Fitting an antibody Fv to a bacteriocin immunity protein

A helical lysine, flanked by a tyrosine and a methionine, puts a positive charge amid the greasy side chains of this site on the bacteriocin immunity protein from Companilactobacillus. All structures and binding outcomes here came from computation rather than experiment.

Target sequence: MKQADQERVLKAMRSLSEALNKYHGGTQTAQYVEETISELEKCESKAFVGGFEYYIVKAGMLRTSEGVKLNDIEYKRWHELASMKDLGNDLFFGLGL

Starting Fv: VH: QVQLQESGPGLVKPSETLSLTCTVSGFPVSGGFWHWVRQAPGKGLEWLGVITQDGITLYNTPFTSRLTISVDTSKNQFSLKLSSVTAADTAVYYCARVDDLAFDHWGQGTLVTVSS VL: EIVLTQSPDFQSVTPKEKVTITCRASQSVSKDLHWYQQKPDQSPKLLIKHANQLQSGIPSRFSGSGSGTDFTLTINSLEAEDAATYYCQQFKSAPLTFGQGTKLEIK

Co-folded model of the target and the binder:
Amino acid sequence: MKQADQERVLKAMRSLSEALNKYHGGTQTAQYVEETISELEKCESKAFVGGFEYYIVKAGMLRTSEGVKLNDIEYKRWHELASMKDLGNDLFFGLGL
Amino acid sequence: QVQLQESGPGLVKPSETLSLTCTVSGFPVSGGFWHWVRQAPGKGLEWLGVITQDGITLYNTPFTSRLTISVDTSKNQFSLKLSSVTAADTAVYYCARVDDLAFDHWGQGTLVTVSS
Amino acid sequence: EIVLTQSPDFQSVTPKEKVTITCRASQSVSKDLHWYQQKPDQSPKLLIKHANQLQSGIPSRFSGSGSGTDFTLTINSLEAEDAATYYCQQFKSAPLTFGQGTKLEIK
């Protein structure tokens, strides 16, 4: 994953984090997104990809466990971010929903 | 209550594909996080992978080229396919659900033996 | 990959004795660590989640503690039915990993 693609992912995560804190502040889901942004900012290329892939799975688990129901703003940002799963793999089809 | 049950052939020949199905009752498969875990005879537990409610998969590194996890919402099932098996793939295979970041429900397990 | 190392691998223990099992992580897992009990020919059973949260229906003689890299499962006043293999398991990062297990036998 190119550094420019990593910055795109981080920007989308910050956008999602903003929405989650506004509408679902105080949840473990919102906290996990913030923590993961901090962790990924420290990562080099390969560690970033692996960390982001796991983030998508674990964030989904937390959202489901807490019963967080995304509004339209949160839903759009969440799924736009999930669609970025394969930006670092040119051979992969990149539709990760 | 949520219940999970593995099914599939107990014997698979080397180089063939191991195929298992987990039937879920008491909860829609489209709403959960579904894992496969295995345990070789007399050995510990090994996580294989997960499929999310959005159909996103994540596999343990040794299995990324051989493992496929999929969902069939019409039958309320999820499945495992492990290609190119060897004797090292002989194990009890468990399906499991994650809730609150822990494996809270497990199937009873099914032994799959890889032998000529 | 986060490696979980349990100690001891095996212990033969007397009924009513206090038993301590440790789990050490190769890097911090915060409190994302769970304990399972597995009896022969049975599926694993969740005992404790998030290091110290005892599951409903689990006897109060079981408790967990720790954070970061060092975790402990404690059984106060061991009962005969507690003979099993115990696994720690981390949910901090993929791949999800288990400790190698600790087998307890009753003398």
């Amino acid at each position: 994953m190119k550094q420019a693609d990593q910055e795109r992912v981080l920007k989308a995560m910050r956008s999602l984090s903003e929405a989650l804190n506004k509408y679902h502040g105080g949840t473990q889901t919102a906290q996990y997104v913030e923590e993961t942004i901090s962790e990924l900012e420290k990562c080099e290329s390969k560690a970033f990809v692996g960390g982001f892939e796991y983030y998508i799975v674990k964030a989904g688990m937390l959202r489901t466990s807490e019963g967080v129901k995304l509004n339209d703003i949160e839903y759009k940002r969440w799924h736009e971010l999930a669609s970025m799963k394969d930006l670092g793999n040119d051979l992969f089809f990149g539709l990760g929903l | 209550q949520v219940q999970l049950q593995e099914s599939g052939p107990g014997l698979v020949k080397p180089s063939e594909t191991l195929s298992l199905t987990c039937t879920v009752s008491g909860f829609p498969v489209s709403g959960g996080f579904w894992h496969w875990v295995r345990q070789a005879p007399g050995k510990g537990l090994e996580w294989l992978g997960v499929i999310t409610q959005d159909g996103i998969t994540l596999y343990n590194t040794p299995f990324t080229s051989r493992l496929t996890i999929s969902v069939d919402t019409s039958k309320n099932q999820f499945s495992l396919k492990l290609s190119s098996v060897t004797a090292a793939d002989t194990a009890v295979y468990y399906c499991a659900r994650v809730d609150d970041l822990a494996f809270d429900h497990w199937g009873q397990g099914t032994l799959v033996t890889v032998s000529s | 990959e986060i490696v979980l190392t349990q100690s001891p691998d095996f212990q033969s223990v007397t009924p009513k004795e206090k038993v301590t099992i440790t789990c050490r992580a190769s890097q911090s897992v915060s409190k994302d660590l769970h304990w399972y009990q597995q009896k022969p020919d049975q599926s694993p059973k969740l005992l404790i989640k998030h290091a110290n949260q005892l599951q409903s229906g689990i006897p109060s003689r079981f408790s967990g503690s720790g954070s970061g890299t060092d975790f402990t499962l404690t059984i106060n006043s061991l009962e005969a039915e507690d003979a099993a293999t115990y696994y720690c398991q981390q949910f901090k990062s993929a791949p999800l990993t288990f400790g190698q297990g600790t087998k307890l036998e009753i003398k």

Numbering is sequential along each chain, and binder residues are marked VH or VL. In the starting model, that lysine, target K58, formed a salt bridge with VL D32. VL A94 and VL L96 rested against target Y54, while VH F33, VH V98 and VH L101 gathered around target M61. Each candidate was made from the best design so far and compared with it.

The first candidate, VL A94->V in CDR-L3, was predicted to destabilize the complex severely. The alanine had sat against target Y54, and with valine the Fv could not be placed reliably on the target. Valine branches close to the backbone, so the likely problem was lack of room.

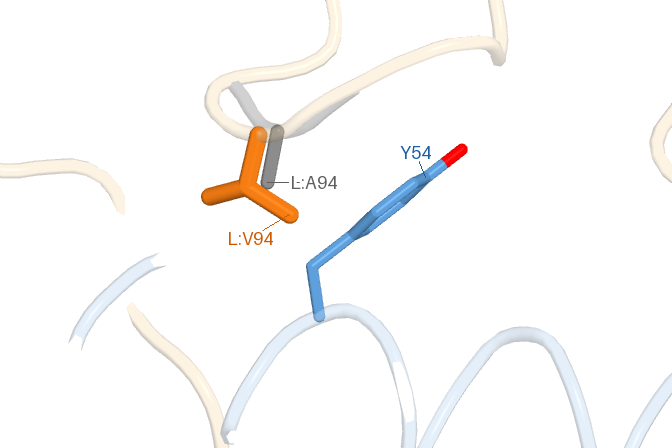
VL A94->V beside target Y54, with the old side chain gray, the new one orange and target residues blue. These views use one predicted model apiece and draw its polar contacts as dashes; a bond that most other predictions lack is treated as absent in the text.

VH V50->A in CDR-H2 was predicted to destabilize the complex. The valine had only grazed target V57 and M61, but alanine kept no consistent contact, and the hydrogen bond from VH Q53 to target T64 disappeared. The valine may have helped support the loop.

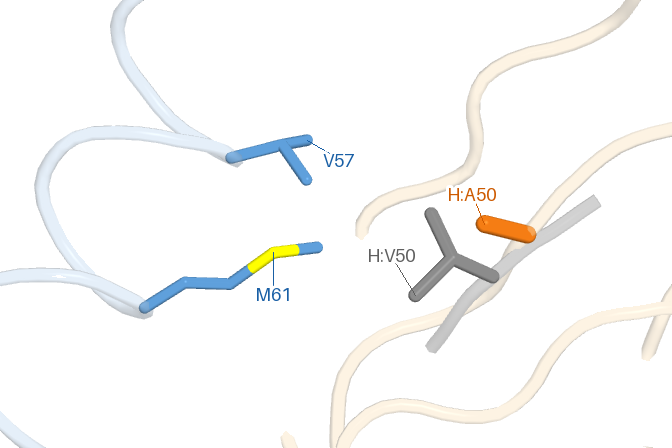
VH V50->A with target V57 and M61.

With VL F91->H in CDR-L3, the prediction was a large stabilization, and this became the best design so far. Both residues made backbone hydrogen bonds to target Y54 and K58. Histidine gave up the phenylalanine's contact with target M61 and added a side-chain hydrogen bond to K58. A polar side chain plausibly suited these charged surroundings better than a phenyl ring, whether or not that particular bond mattered.

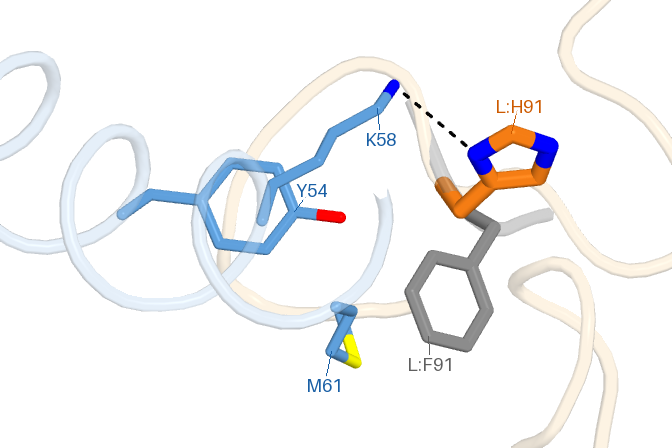
VL F91->H with target Y54, K58 and M61.

VH Q53->E in CDR-H2 left predicted stability about the same and was not kept. Glutamine only brushed target T64 in the parent model, whereas glutamate formed a salt bridge with target R63. An ion pair has to repay the cost of stripping water from both charges, which may be why this one brought no clear gain.

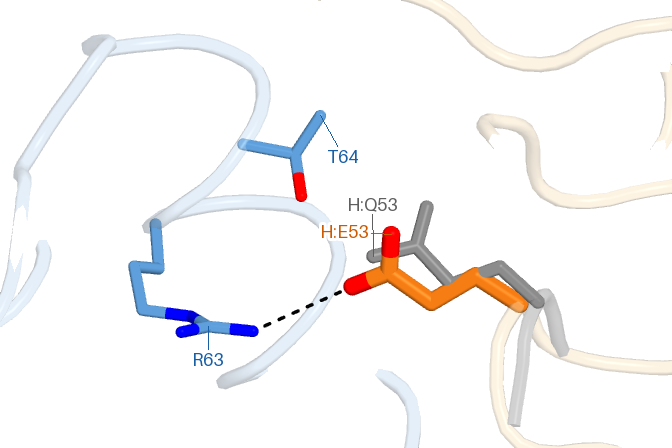
VH Q53->E near target R63 and T64.

The next candidate combined VL D32->G with VL L96->Y and was predicted to destabilize the complex greatly. No dependable binding arrangement emerged. Glycine removed the CDR-L1 carboxylate that had paired with target K58, and tyrosine put a larger ring where leucine had met target Y54. Either edit could have been responsible.

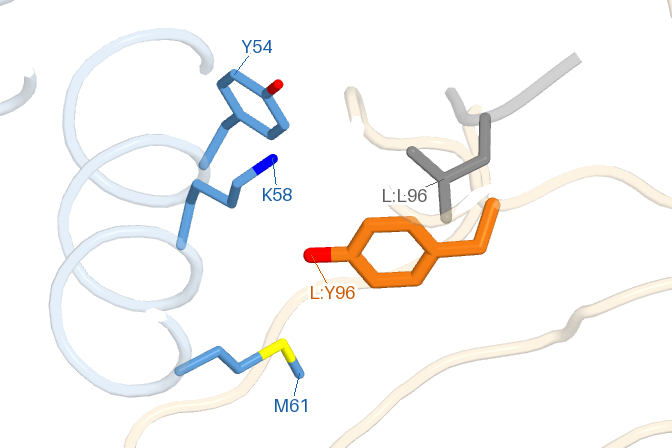
VL L96->Y with target Y54, K58 and M61.

Together, VH F33->D and VH I56->N were predicted to stabilize the complex, and both were carried forward alongside VL H91. In CDR-H1, aspartate lost the ring's contact with target G60, stayed against M61 and T64, and added a hydrogen bond to T64. In CDR-H2, isoleucine had leaned on target K85, while asparagine lay against target I56. The unedited VH D54 also gained a salt bridge to target R63 and a hydrogen bond to target W78. The smaller, polar pair may have let the loops settle more favorably, but neither edit can take the credit alone.

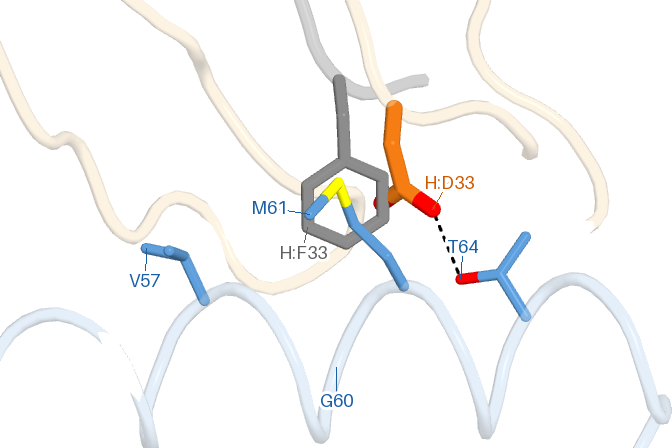
VH F33->D among target V57, G60, M61 and T64.

For VL S93->Y with VL A94->I, a large destabilization was predicted. Tyrosine skimmed target Y54 much as serine had, and isoleucine still met that ring. Elsewhere, VH V50 lost contact with target V57, and VL H91 lost its side-chain bond to target K58. Extra bulk may have shifted the Fv, consistent with the earlier valine at VL 94, although the tyrosine could have contributed.

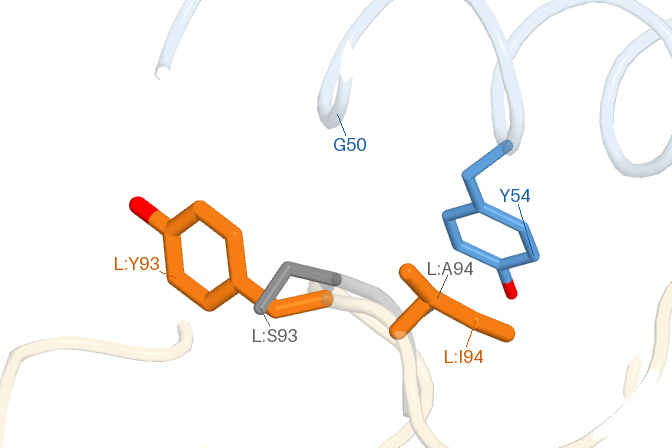
VL S93->Y and VL A94->I with target G50 and Y54.

VL K92->D in CDR-L3 was predicted to destabilize the complex strongly. Lysine had formed a salt bridge with target E39, while aspartate made only glancing contact with target Y54 and K58. VH V50 also came away from target V57, and the side-chain hydrogen bonds from VH D54 to target W78 and from VL H91 to target K58 were lost. Reversing the charge probably turned attraction to E39 into repulsion.

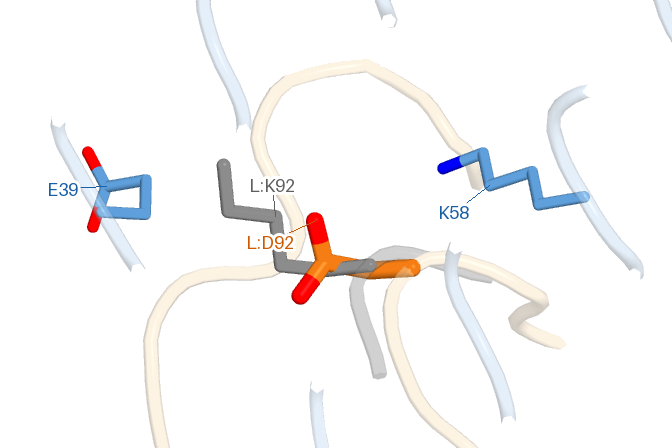
VL K92->D with target E39 and K58.

Pairing VH D33->E with VH L101->I gave a much less stable complex in the prediction. Glutamate still touched target M61 but lost both the packing and the hydrogen bond at T64. In CDR-H3, isoleucine kept target M61 and L62 but no longer reached K58. Both edits preserved chemical character, which suggests that length or branching mattered at one or both positions.

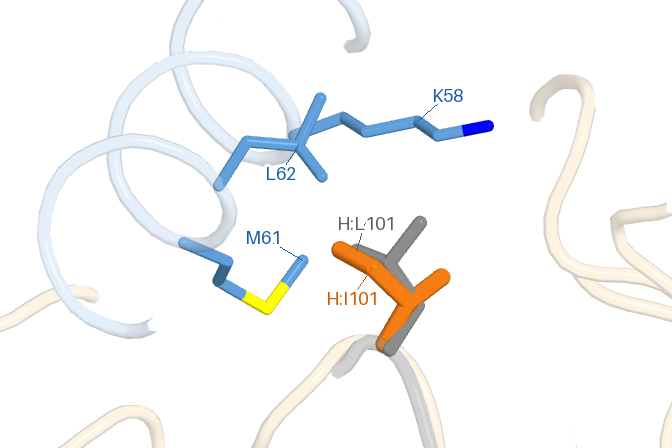
VH L101->I with target K58, M61 and L62.

A candidate carrying VH D33->S and VL H91->F was predicted to destabilize the complex. Serine stayed beside target M61 but let go of T64. The restored phenylalanine kept the backbone bonds and exchanged the side-chain bond to target K58 for contact with M61, which VH L101 stopped touching. Undoing the earlier histidine edit could have been enough to explain the result, so the serine's share was unclear.

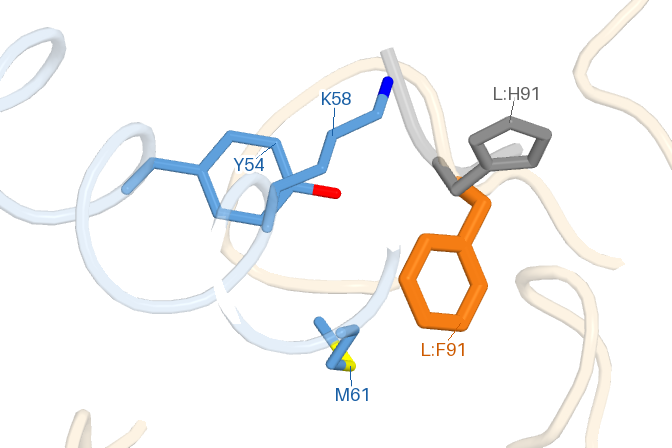
VL H91->F, from the candidate with VH D33->S, beside target Y54, K58 and M61.

When VH D33->N accompanied VL H91->F, predicted stability fell as well. Asparagine retained target M61 but not T64, despite being close to aspartate in size. Phenylalanine lay against target Y54 and M61 without a side-chain bond to K58, and VH L101 again lost target M61. The contacts hinted that T64 preferred aspartate, but the two edits could not be separated.

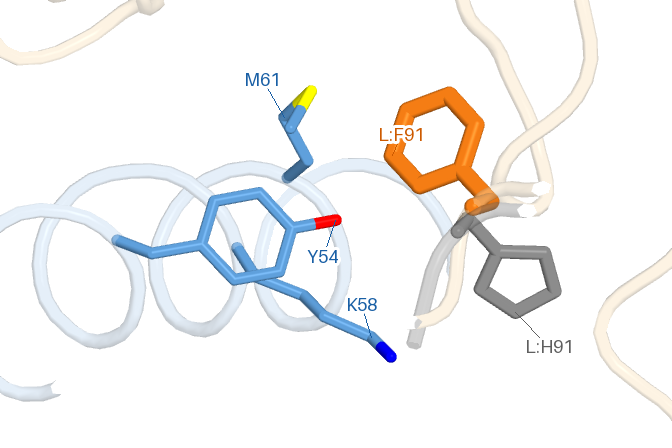
VL H91->F, from the candidate with VH D33->N, beside target Y54, K58 and M61.

VH D100->N in CDR-H3 was predicted neither to stabilize nor to destabilize the complex appreciably, so the aspartate stayed. It had lightly touched target Q28 and S65, and asparagine grazed only S65, as might be expected at the rim of an interface. VL H91 lost its side-chain bond to target K58 here with little consequence, suggesting that this bond was dispensable.

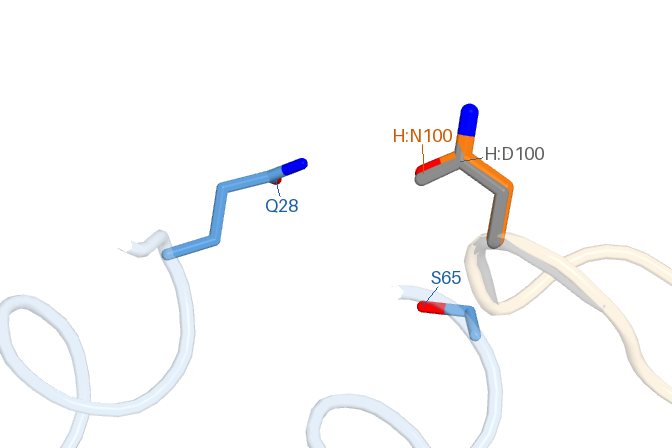
VH D100->N near target Q28 and S65.

The prediction for VH D54->L in CDR-H2 was a destabilized complex. Leucine still lay against target R63 and W78 but could not reproduce the aspartate's salt bridge or hydrogen bond. VH Q53 picked up a hydrogen bond to target R63, while VL H91 lost its side-chain bond to target K58. Nonpolar contact apparently did not make up for the missing carboxylate.

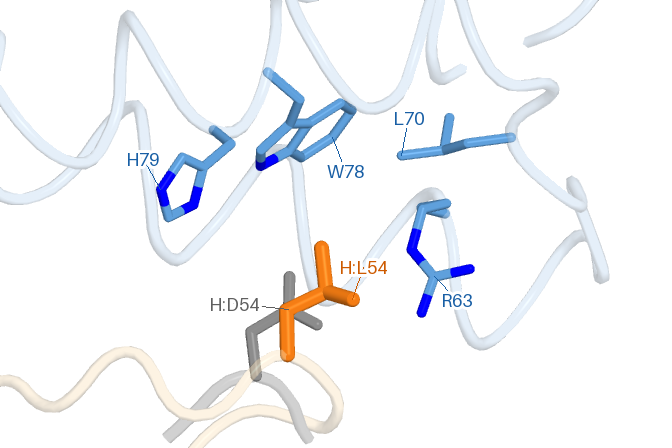
VH D54->L with target R63, L70, W78 and H79.

VL H91->K made little difference to predicted stability, and histidine was retained. Lysine preserved the backbone hydrogen bonds to target Y54 and K58 without the side-chain bond. Since lysine roughly matched histidine and phenylalanine fell well short, polarity seemed a better explanation of this position's preference than any single bond.

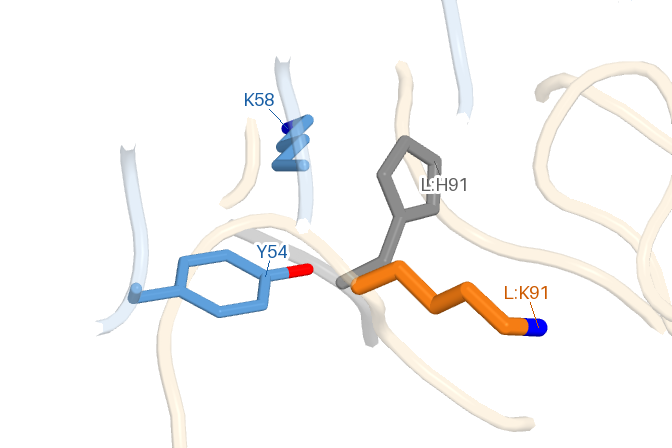
VL H91->K with target Y54 and K58.

VL D32->L and VL S93->G, made together, were predicted to destabilize the complex sharply. The model gave no trustworthy placement from which to read new contacts. Aspartate had paired with target K58, whereas serine had hardly reached target Y54. The lost salt bridge was the natural suspect, though glycine could also have loosened CDR-L3.

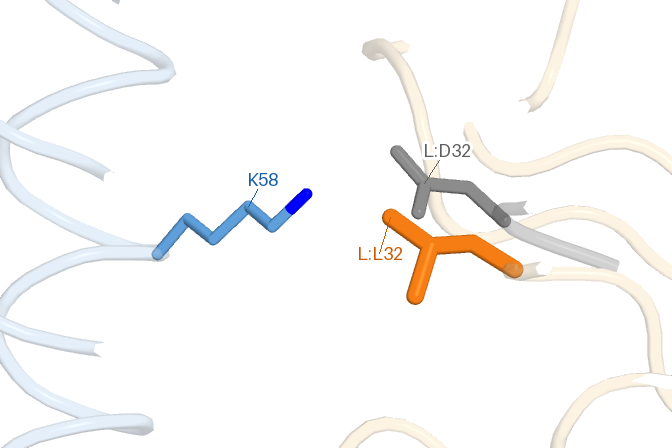
VL D32->L beside target K58.

For VL A94->Y, the computed outcome was a large destabilization. Tyrosine contacted target Y54 as alanine had, and VL H91 lost its side-chain bond to target K58. Those contacts did not explain so large an effect. Taken with the valine and isoleucine candidates, however, the result pointed to a space suited to a small residue.

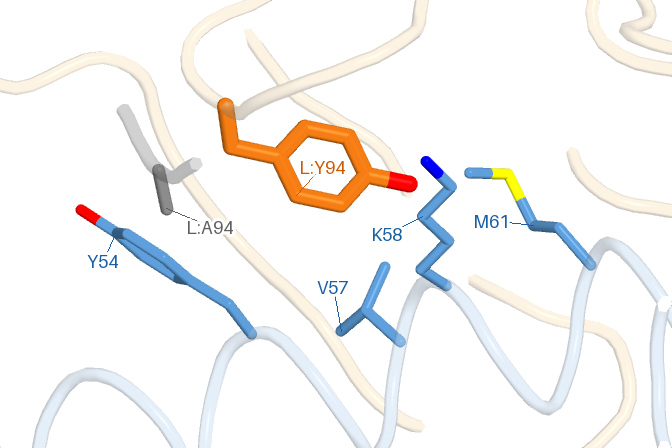
VL A94->Y among target Y54, V57, K58 and M61.

VH Q53->Y was predicted to destabilize the complex. In the best design so far, glutamine hydrogen-bonded to target T64. Tyrosine instead lay against target G60 and R63 and hydrogen-bonded to the arginine. Meanwhile, VH D54 lost its links to target R63 and W78, and VH V50 lost target V57. The ring seemed to gain its contacts at its neighbors' expense.

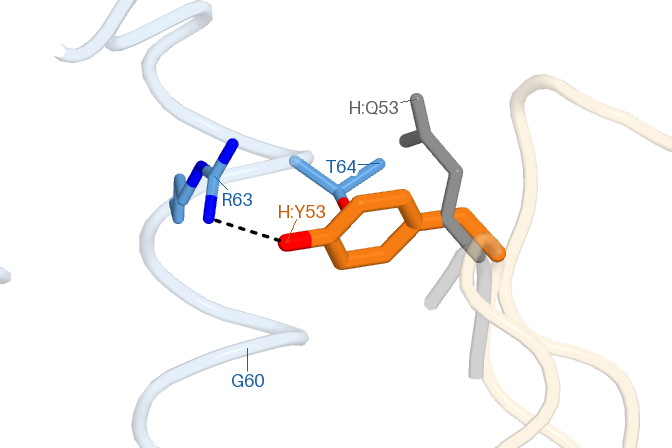
VH Q53->Y with target G60, R63 and T64.

With VH L101->D, the complex was predicted to be far less stable, and no convincing docked arrangement was found. Leucine had nestled against target K58, M61 and L62. Although an acid near a lysine can look attractive, this patch was largely nonpolar, and burying a short, charged side chain there was probably costly.

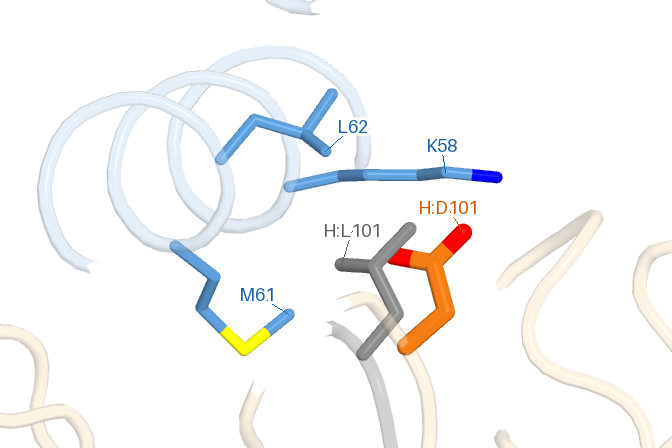
VH L101->D laid onto the earlier design's pose, with target K58, M61 and L62.

The best design overall carried VL F91->H, VH F33->D and VH I56->N. It was predicted to form a far more stable complex than the starting Fv, and its interface was modelled with confidence.

Final Fv: VH: QVQLQESGPGLVKPSETLSLTCTVSGFPVSGGDWHWVRQAPGKGLEWLGVITQDGNTLYNTPFTSRLTISVDTSKNQFSLKLSSVTAADTAVYYCARVDDLAFDHWGQGTLVTVSS VL: EIVLTQSPDFQSVTPKEKVTITCRASQSVSKDLHWYQQKPDQSPKLLIKHANQLQSGIPSRFSGSGSGTDFTLTINSLEAEDAATYYCQQHKSAPLTFGQGTKLEIK

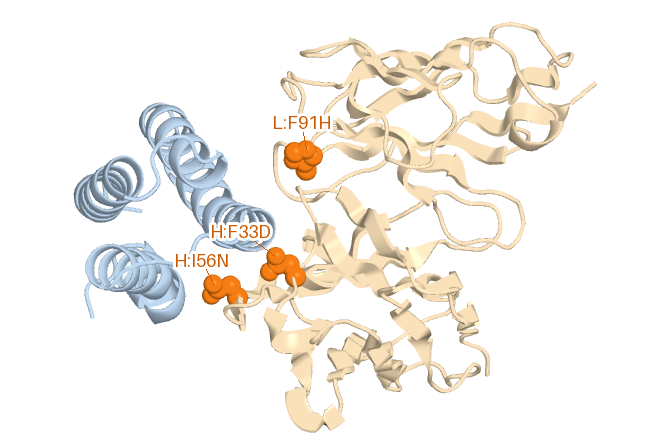
The whole final complex, with the target pale blue, the binder pale orange and the side chains that differ from the start as orange spheres.

Around target Y54 and K58, the predictions favored a polar residue at VL 91, either histidine or lysine, with its backbone hydrogen bonds intact, and a small alanine at VL 94. They also favored complementary charges, with VL K92 facing target E39 and VH D54 engaging target R63 and W78. VL D32 opposite target K58 and VL L96 against target Y54 looked worth keeping, although neither was edited alone.

Along the nonpolar stretch of target V57, M61 and L62, the predictions favored valine at VH 50 and leucine at VH 101. Aspartate at VH 33, bonded to target T64, and asparagine at VH 56 were favored as a pair. There was some latitude for glutamate at VH 53 and asparagine at VH 100. The edits to avoid, by these predictions, were added bulk at VL 94, tyrosine at VH 53, phenylalanine at VL 91, trimming VH 50, an acid at VH 101, and removing or reversing the charges that paired with the target.